The target is 50S ribosomal protein L17, from bacteria: MRHQKNRLLKIDTGAKKKAVYLRVLLTNLVQHGKLTTTQKRGKVVKSEIDHFFSKLLEITARFADEKDARRECIRYITSIIYGDEGKKVIDILLPKYVQEGRKTGFVALYNLGFRTGDAAPKVLLKLL

The starting design is a 69-residue minibinder: SPIYFIAFLLMDNKKDKRIFKKLKKKGDKKEIKRFAIKVLKRKIKRLKKKGKNKELYKIAKNALKKLKQ

Backbone model:
Amino acid sequence: MRHQKNRLLKIDTGAKKKAVYLRVLLTNLVQHGKLTTTQKRGKVVKSEIDHFFSKLLEITARFADEKDARRECIRYITSIIYGDEGKKVIDILLPKYVQEGRKTGFVALYNLGFRTGDAAPKVLLKLL
Amino acid sequence: SPIYFIAFLLMDNKKDKRIFKKLKKKGDKKEIKRFAIKVLKRKIKRLKKKGKNKELYKIAKNALKKLKQ
Repeated sequence: MRHQKNRLLKIDTGAKKKAVYLRVLLTNLVQHGKLTTTQKRGKVVKSEIDHFFSKLLEITARFADEKDARRECIRYITSIIYGDEGKKVIDILLPKYVQEGRKTGFVALYNLGFRTGDAAPKVLLKLL
Repeated sequence: SPIYFIAFLLMDNKKDKRIFKKLKKKGDKKEIKRFAIKVLKRKIKRLKKKGKNKELYKIAKNALKKLKQ
């Protein structure tokens, strides 16, 4: 919060655990197409997913050879998305976004409000 | 080409990928298009038979429509 610019999610001693947790959230969003989480986490996940797909589309545009483009996309996907869920990205989501000509806005964020008095506000993320 | 990238991603068969790469190397635009259409028709038929992957079915049909325009 203070002067931690884009590093609100990084903690000095817990940085590796926080990165793993972020990847778990990203993987769940990809797997299920939706994610309910706190507003703070949701905004970060939205930013990370938008960057993730923008990078994939950049890779797709950079390579003239379809095989090379696919290889580099898979390499990038596996560095972020856990397990077999990366197959959904390469087989379904990426072809969808390429076909749509989509360049931004890969996820919608819906405010769900407060459920308890001192609980953090909740959001719903949906892949578009 | 976005449409041929989509067609390539939809190829489940290593043989189809090898043929497509060979055609792309030769630069025979008519045969590349004909082969991509063949692959997409086969994929659509299989997806329709299984009844799952509704999104992928739409993607394949849209790609085929654009190739045949």

The site has two largely helical stretches of the target, one from T60 to R70 and the other from I90 to Q99. The binder's first helix reaches across both, its second faces target E66, K67 and R70, and its fourth lies against target P95, K96 and Q99. Every structure and every effect on binding here is computed rather than measured. Each step starts from the best design so far, which we'll call the current lead.

Carrying K49→R, the binder is predicted to bind like the current lead. This position is in the third helix, where neither lysine nor arginine keeps in touch with the target. We stay with the starting design.

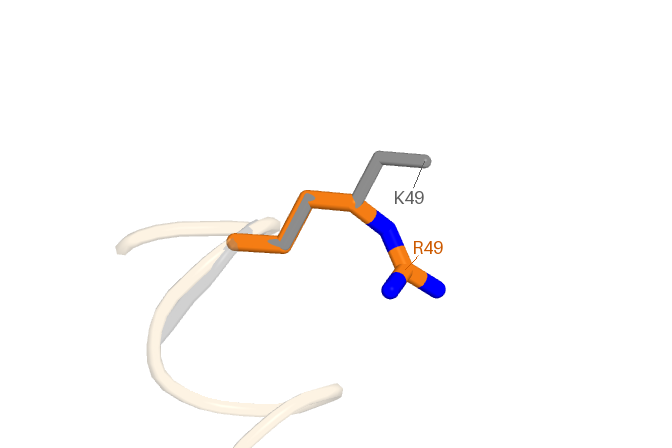
Binder K49→R is shown with the old side chain in gray and the new one in orange, while target residues, blue in these close-ups, are too distant to appear. Each close-up shows one of several predicted models, with close polar atoms joined by dashes; the text follows the consensus of the predictions, so the two can differ.

Introducing Y57→L leaves the predicted affinity about where it was. Although position 57 belongs to the fourth helix, neither side chain engages the target, and the tyrosine stays.

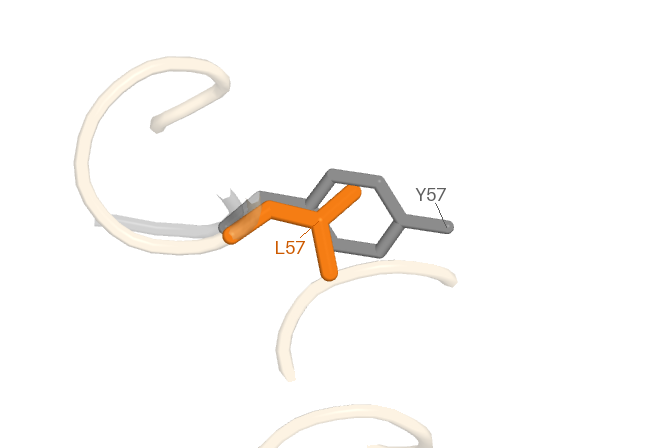
Binder Y57→L has no target residue near enough to draw.

Against the target, the Y4→R form performs worse than the current lead in the model. The tyrosine, in the first helix, only grazes target E66. Arginine packs against it and forms a salt bridge, and binder K24 gains a bridge to target D65. These contacts look attractive and don't explain the decline. We keep Y4.

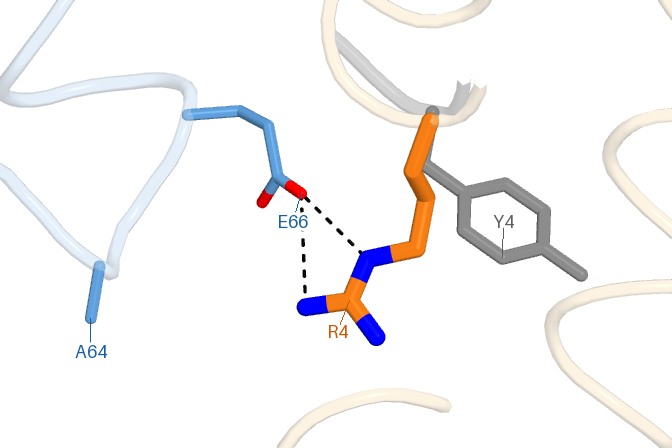
Binder Y4→R appears beside target A64 and E66.

Judged against the current lead, the E55→M variant's predicted hold is far looser. The glutamate, in the fourth helix, lies against target K96 and pairs with its positive charge. With methionine, the binder can no longer be placed reliably. Methionine has reach but no charge, so the salt bridge is probably what matters, and we keep it.

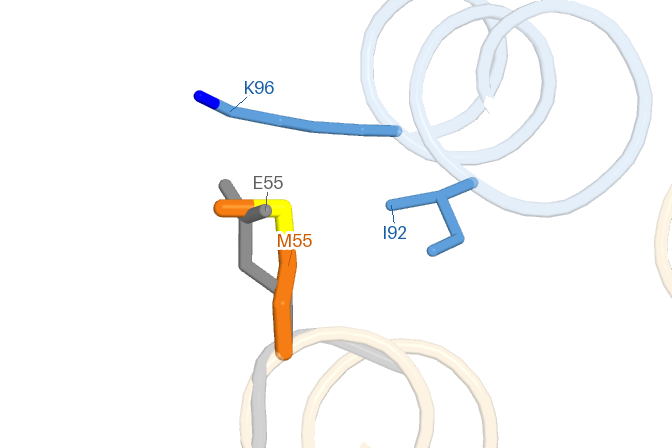
Binder E55→M appears with target I92 and K96.

With F20→N, interaction with the target is expected to be disfavoured. From the second helix, the phenylalanine ring rests on target E66, whereas asparagine finds no lasting contact. The smaller, polar side chain seems unable to cover that surface, so F20 stays.

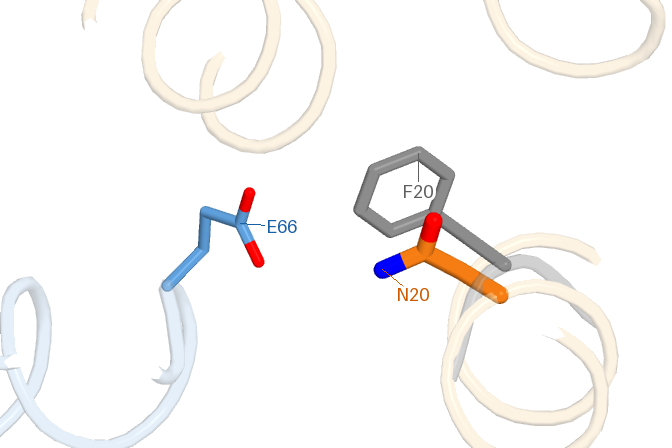
Binder F20→N is shown next to target E66.

Carrying K17→Q and E55→M together, the binder is predicted to bind far worse than the current lead. Glutamine removes a positive charge near target R70, but methionine again gives up the bridge to target K96, and no dependable binding arrangement emerges. E55→M did similar damage alone, so we learn little about the glutamine. Neither is kept.

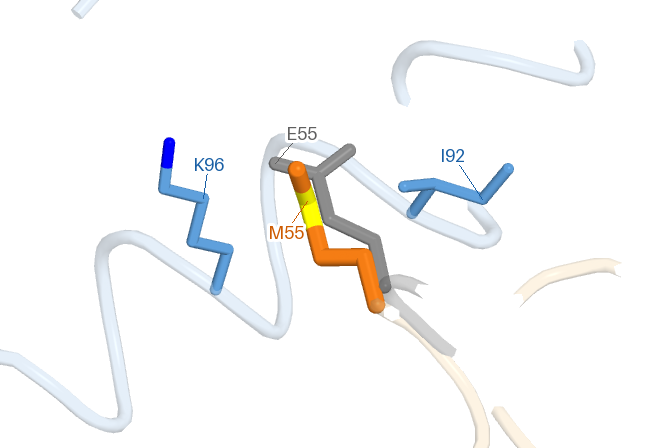
The binder's E55→M change from this pair is shown with target I92 and K96.

Introducing I6→W sharply decreases the predicted affinity. The isoleucine, in the first helix, fits against target V98 and Q99; with tryptophan, the binder's position becomes uncertain. The likely reading is that the large ring has too little room, and we keep I6.

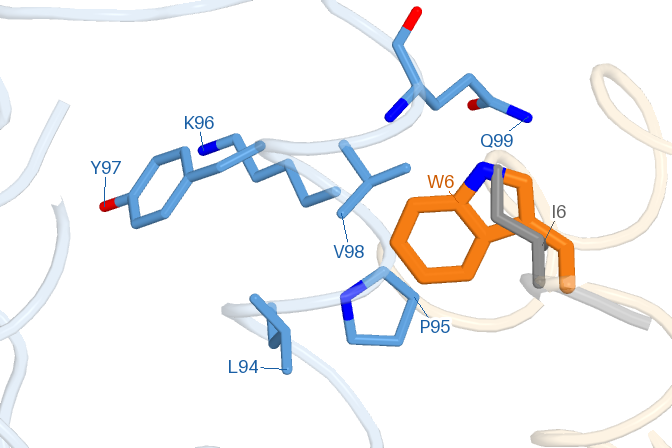
Binder I6→W is laid onto the earlier design's pose, beside target L94 through Q99.

The I59→T form performs on a par with the current lead in the model. In the fourth helix, isoleucine touches target P95 and K96 and makes a backbone hydrogen bond to target Q99. Threonine packs against all of these without that bond, while binder L56 settles onto target I92. A small, branched, neutral replacement seems acceptable, but with no gain we retain I59.

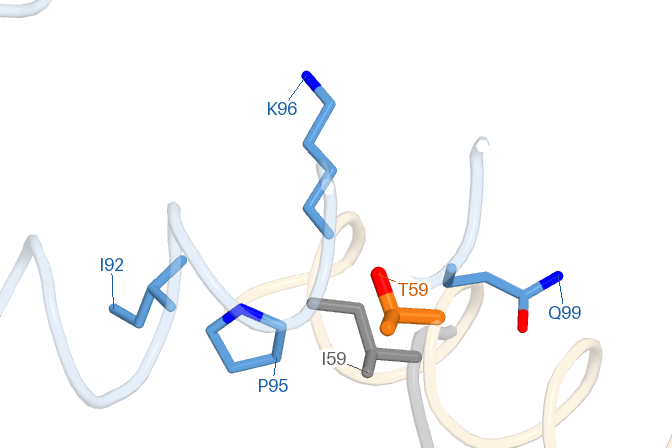
Binder I59→T sits among target I92, P95, K96 and Q99.

Compared with the current lead, the L56→K variant has a firmer predicted hold. Leucine, also in the fourth helix, hardly reaches target D91. Lysine forms a salt bridge with it and leans on target I92, which plausibly suits a charged tip on a long hydrocarbon stem. Binder I6 also picks up target P95, and binder I59 picks up target I92. This becomes the current lead.

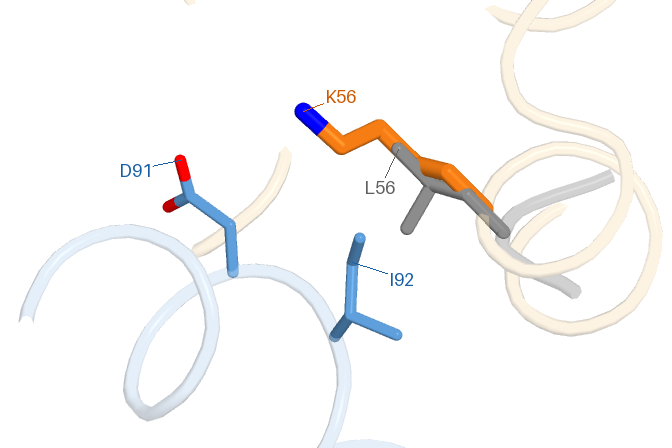
Binder L56→K is shown with target D91 and I92.

Under the combination of F5→Q and N53→F, binding is expected to be strongly disfavoured. In the first helix, F5 nestles among target T60, E66, A69, R70 and L94, while the binder's loop residue N53 just brushes target I92. The variant has no reliable docked position. Losing the ring is a plausible cause, but this step can't separate the changes, and we drop both.

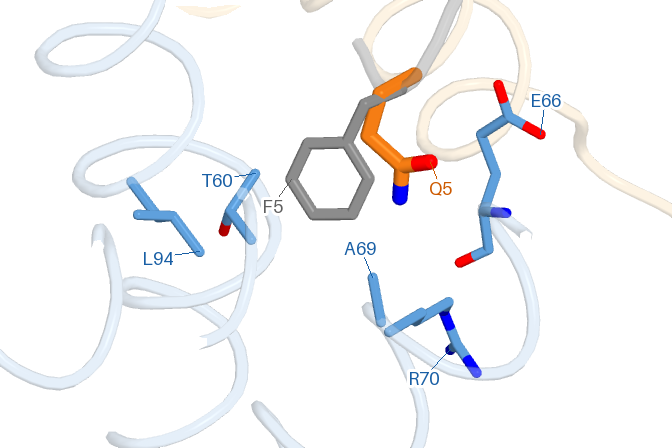
Binder F5→Q is overlaid on the earlier design's pose, amid target T60, E66, A69, R70 and L94.

Carrying K17→Y and K56→H, the binder is predicted to bind far worse than the current lead. Binder K17 sat near target R70, and binder K56 bridged to target D91; now the model can't settle on a complex. Histidine, shorter and mostly neutral, may fail to replace that bridge, though the bulky tyrosine could also contribute. Both lysines stay.

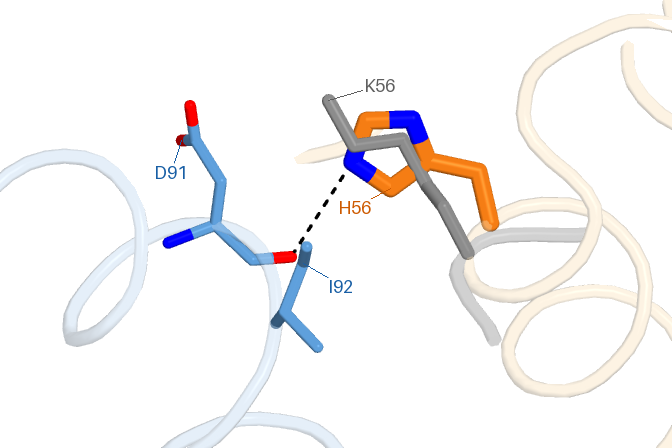
Binder K56→H appears beside target D91 and I92.

Introducing Y4→H with I6→V leaves the computed affinity essentially unchanged. Histidine skims target E66 as tyrosine did, and valine preserves the packing on target P95, V98 and Q99. Binder I3 gains contact with target Q99, while binder I59 loses its backbone hydrogen bond there. These shifts may offset each other, and the current lead stands.

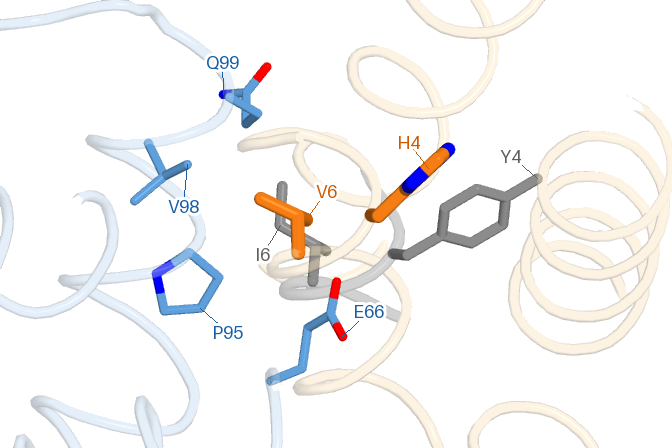
Binder Y4→H and I6→V are shown with target E66, P95, V98 and Q99.

Against the target, the K17→E form is predicted to perform better than the current lead. The lysine, in the second helix, put a positive charge close to target R70. Glutamate forms a salt bridge instead, apparently turning repulsion into attraction. Although binder I6 loses touch with target P95, we carry E17 forward.

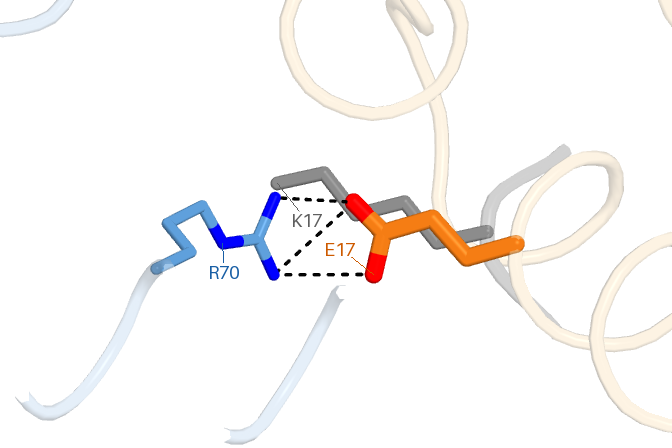
Binder K17→E is shown beside target R70.

Judged against this new lead, the variant with L9→A and F20→Y has a much looser modelled hold. Leucine, in the first helix, packed against target R70, I90 and P95, whereas alanine scarcely reaches the surface. Tyrosine stays on target E66 and adds a hydrogen bond. Among other shifts, binder F5 loses target E66 and binder E17 loses its salt bridge. A gap left by alanine could explain the result, but neither change is tested alone, and neither is kept.

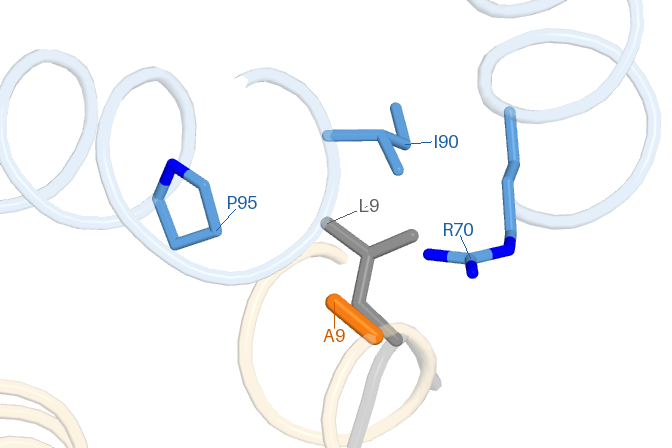
Binder L9→A appears with target R70, I90 and P95.

With Y4→H alone, the interaction is expected to be largely unaffected. Either ring makes only glancing contact with target E66, so we keep the tyrosine. This also suggests that I6→V was roughly neutral in the earlier pair.

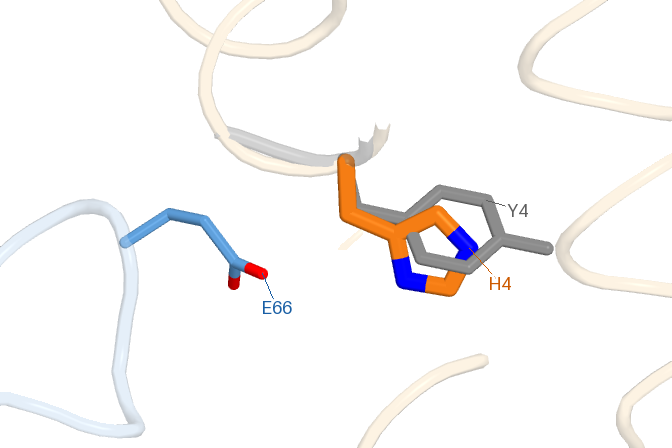
Binder Y4→H is shown next to target E66.

Carrying K21→L and A36→L, the binder is predicted to bind better than the current lead. K21, in the second helix, began near the like charge of target K67 and by now has no stable contact; leucine packs against that target lysine. Position 36, in the third helix, stays out of contact either way. Binder K24 gains a hydrogen bond to the backbone of target A64, and the bridge from binder E55 to target K96, which had lapsed, returns. L21 offers the more visible explanation, but L36 could act through the fold. Both go forward.

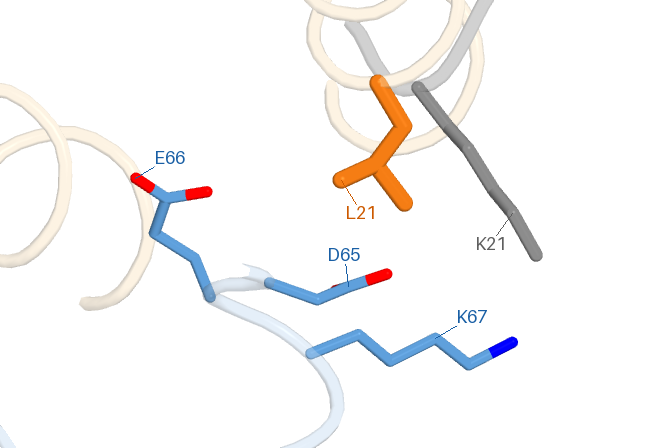
Binder K21→L sits beside target D65, E66 and K67.

Introducing I59→D greatly decreases the predicted affinity. Isoleucine now packs against target I92, P95 and K96, and with aspartate there is no trustworthy placement. Since threonine was tolerated earlier, the trouble is probably more than polarity: a negative charge may be costly in this packed spot near target D91. We keep I59.

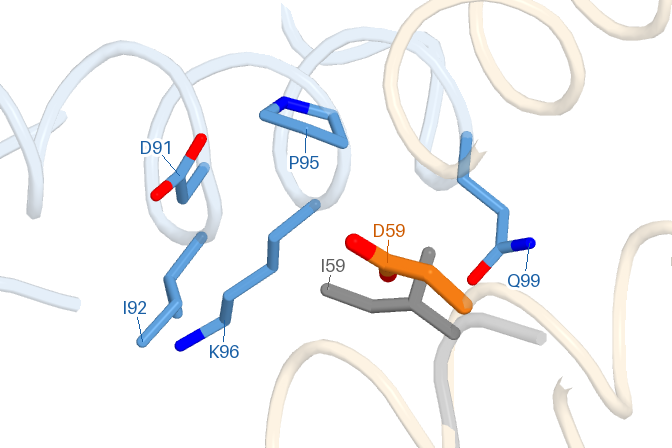
Binder I59→D is laid onto the earlier design's pose, with target D91, I92, P95, K96 and Q99.

The L21→M form performs on a par with the current lead in the model. Methionine keeps the contact with target K67 and extends to target E66. Either nonpolar side chain seems to serve, and leucine stays.

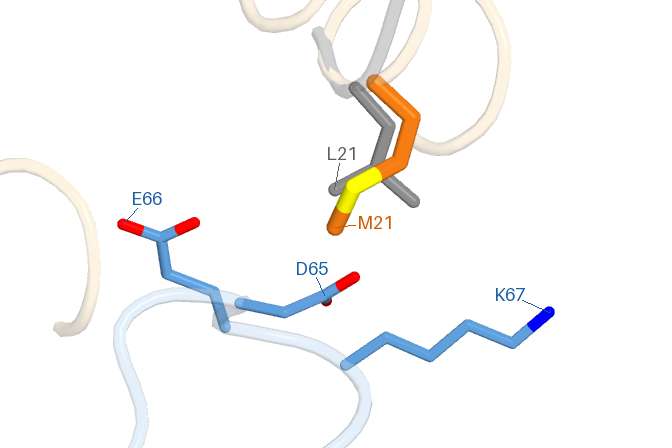
Binder L21→M appears with target D65, E66 and K67.

Judged against the current lead, the F5→V variant's predicted hold is far looser. Phenylalanine spans target T60, E66, A69, R70 and L94, and of these valine reaches only T60. Binder L9 picks up target L94, evidently without making up the loss. Being hydrophobic seems insufficient without the ring's size and shape, so F5 stays.

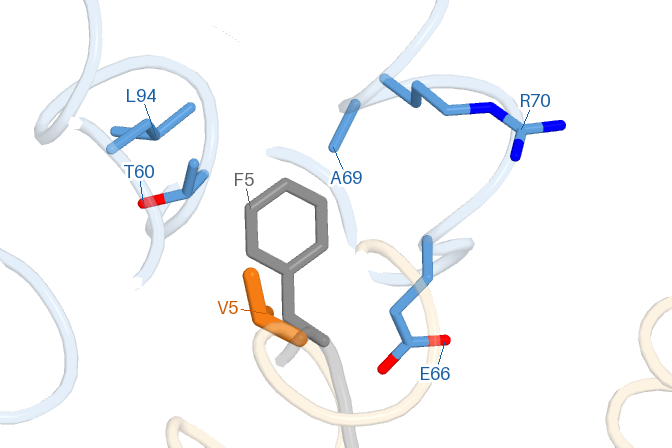
Binder F5→V is shown among target T60, E66, A69, R70 and L94.

The best design overall carries K17→E, K21→L, A36→L and L56→K: SPIYFIAFLLMDNKKDERIFLKLKKKGDKKEIKRFLIKVLKRKIKRLKKKGKNKEKYKIAKNALKKLKQ

It is predicted to bind far better than the starting design, and its interface is modelled with confidence.

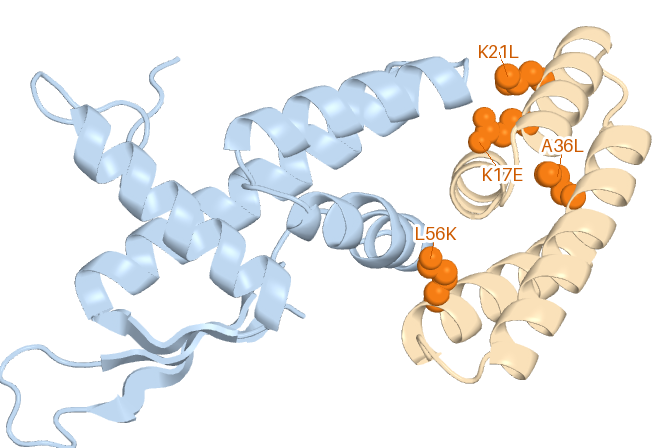
The whole final complex shows the target in pale blue and the binder in pale orange, with side chains that differ from the start as orange spheres.

So what does this target want from a binder? The predictions favour a well-fitted hydrophobic face on the first helix: a large ring at position 5, a modest branched side chain at 6, and probably leucine at 9. Binder F8 packs there too, though it is untested. On the second helix they favour phenylalanine at 20 against target E66, and leucine or methionine at 21 against target K67, with the caveat that both are seen only alongside binder L36. On the fourth, position 59 suits a neutral, branched residue.

Around that packing, the predictions favour complementary charges: binder E17 for target R70, binder E55 for target K96, and binder K56 beside target D91, although that last pair shows packing without a salt bridge in the final model. They argue against shrinking binder position 5 or 20, crowding 6 with tryptophan, removing the charge at 55, or placing an aspartate at 59. They also argue against arginine at 4, where a new salt bridge comes with weaker predicted binding.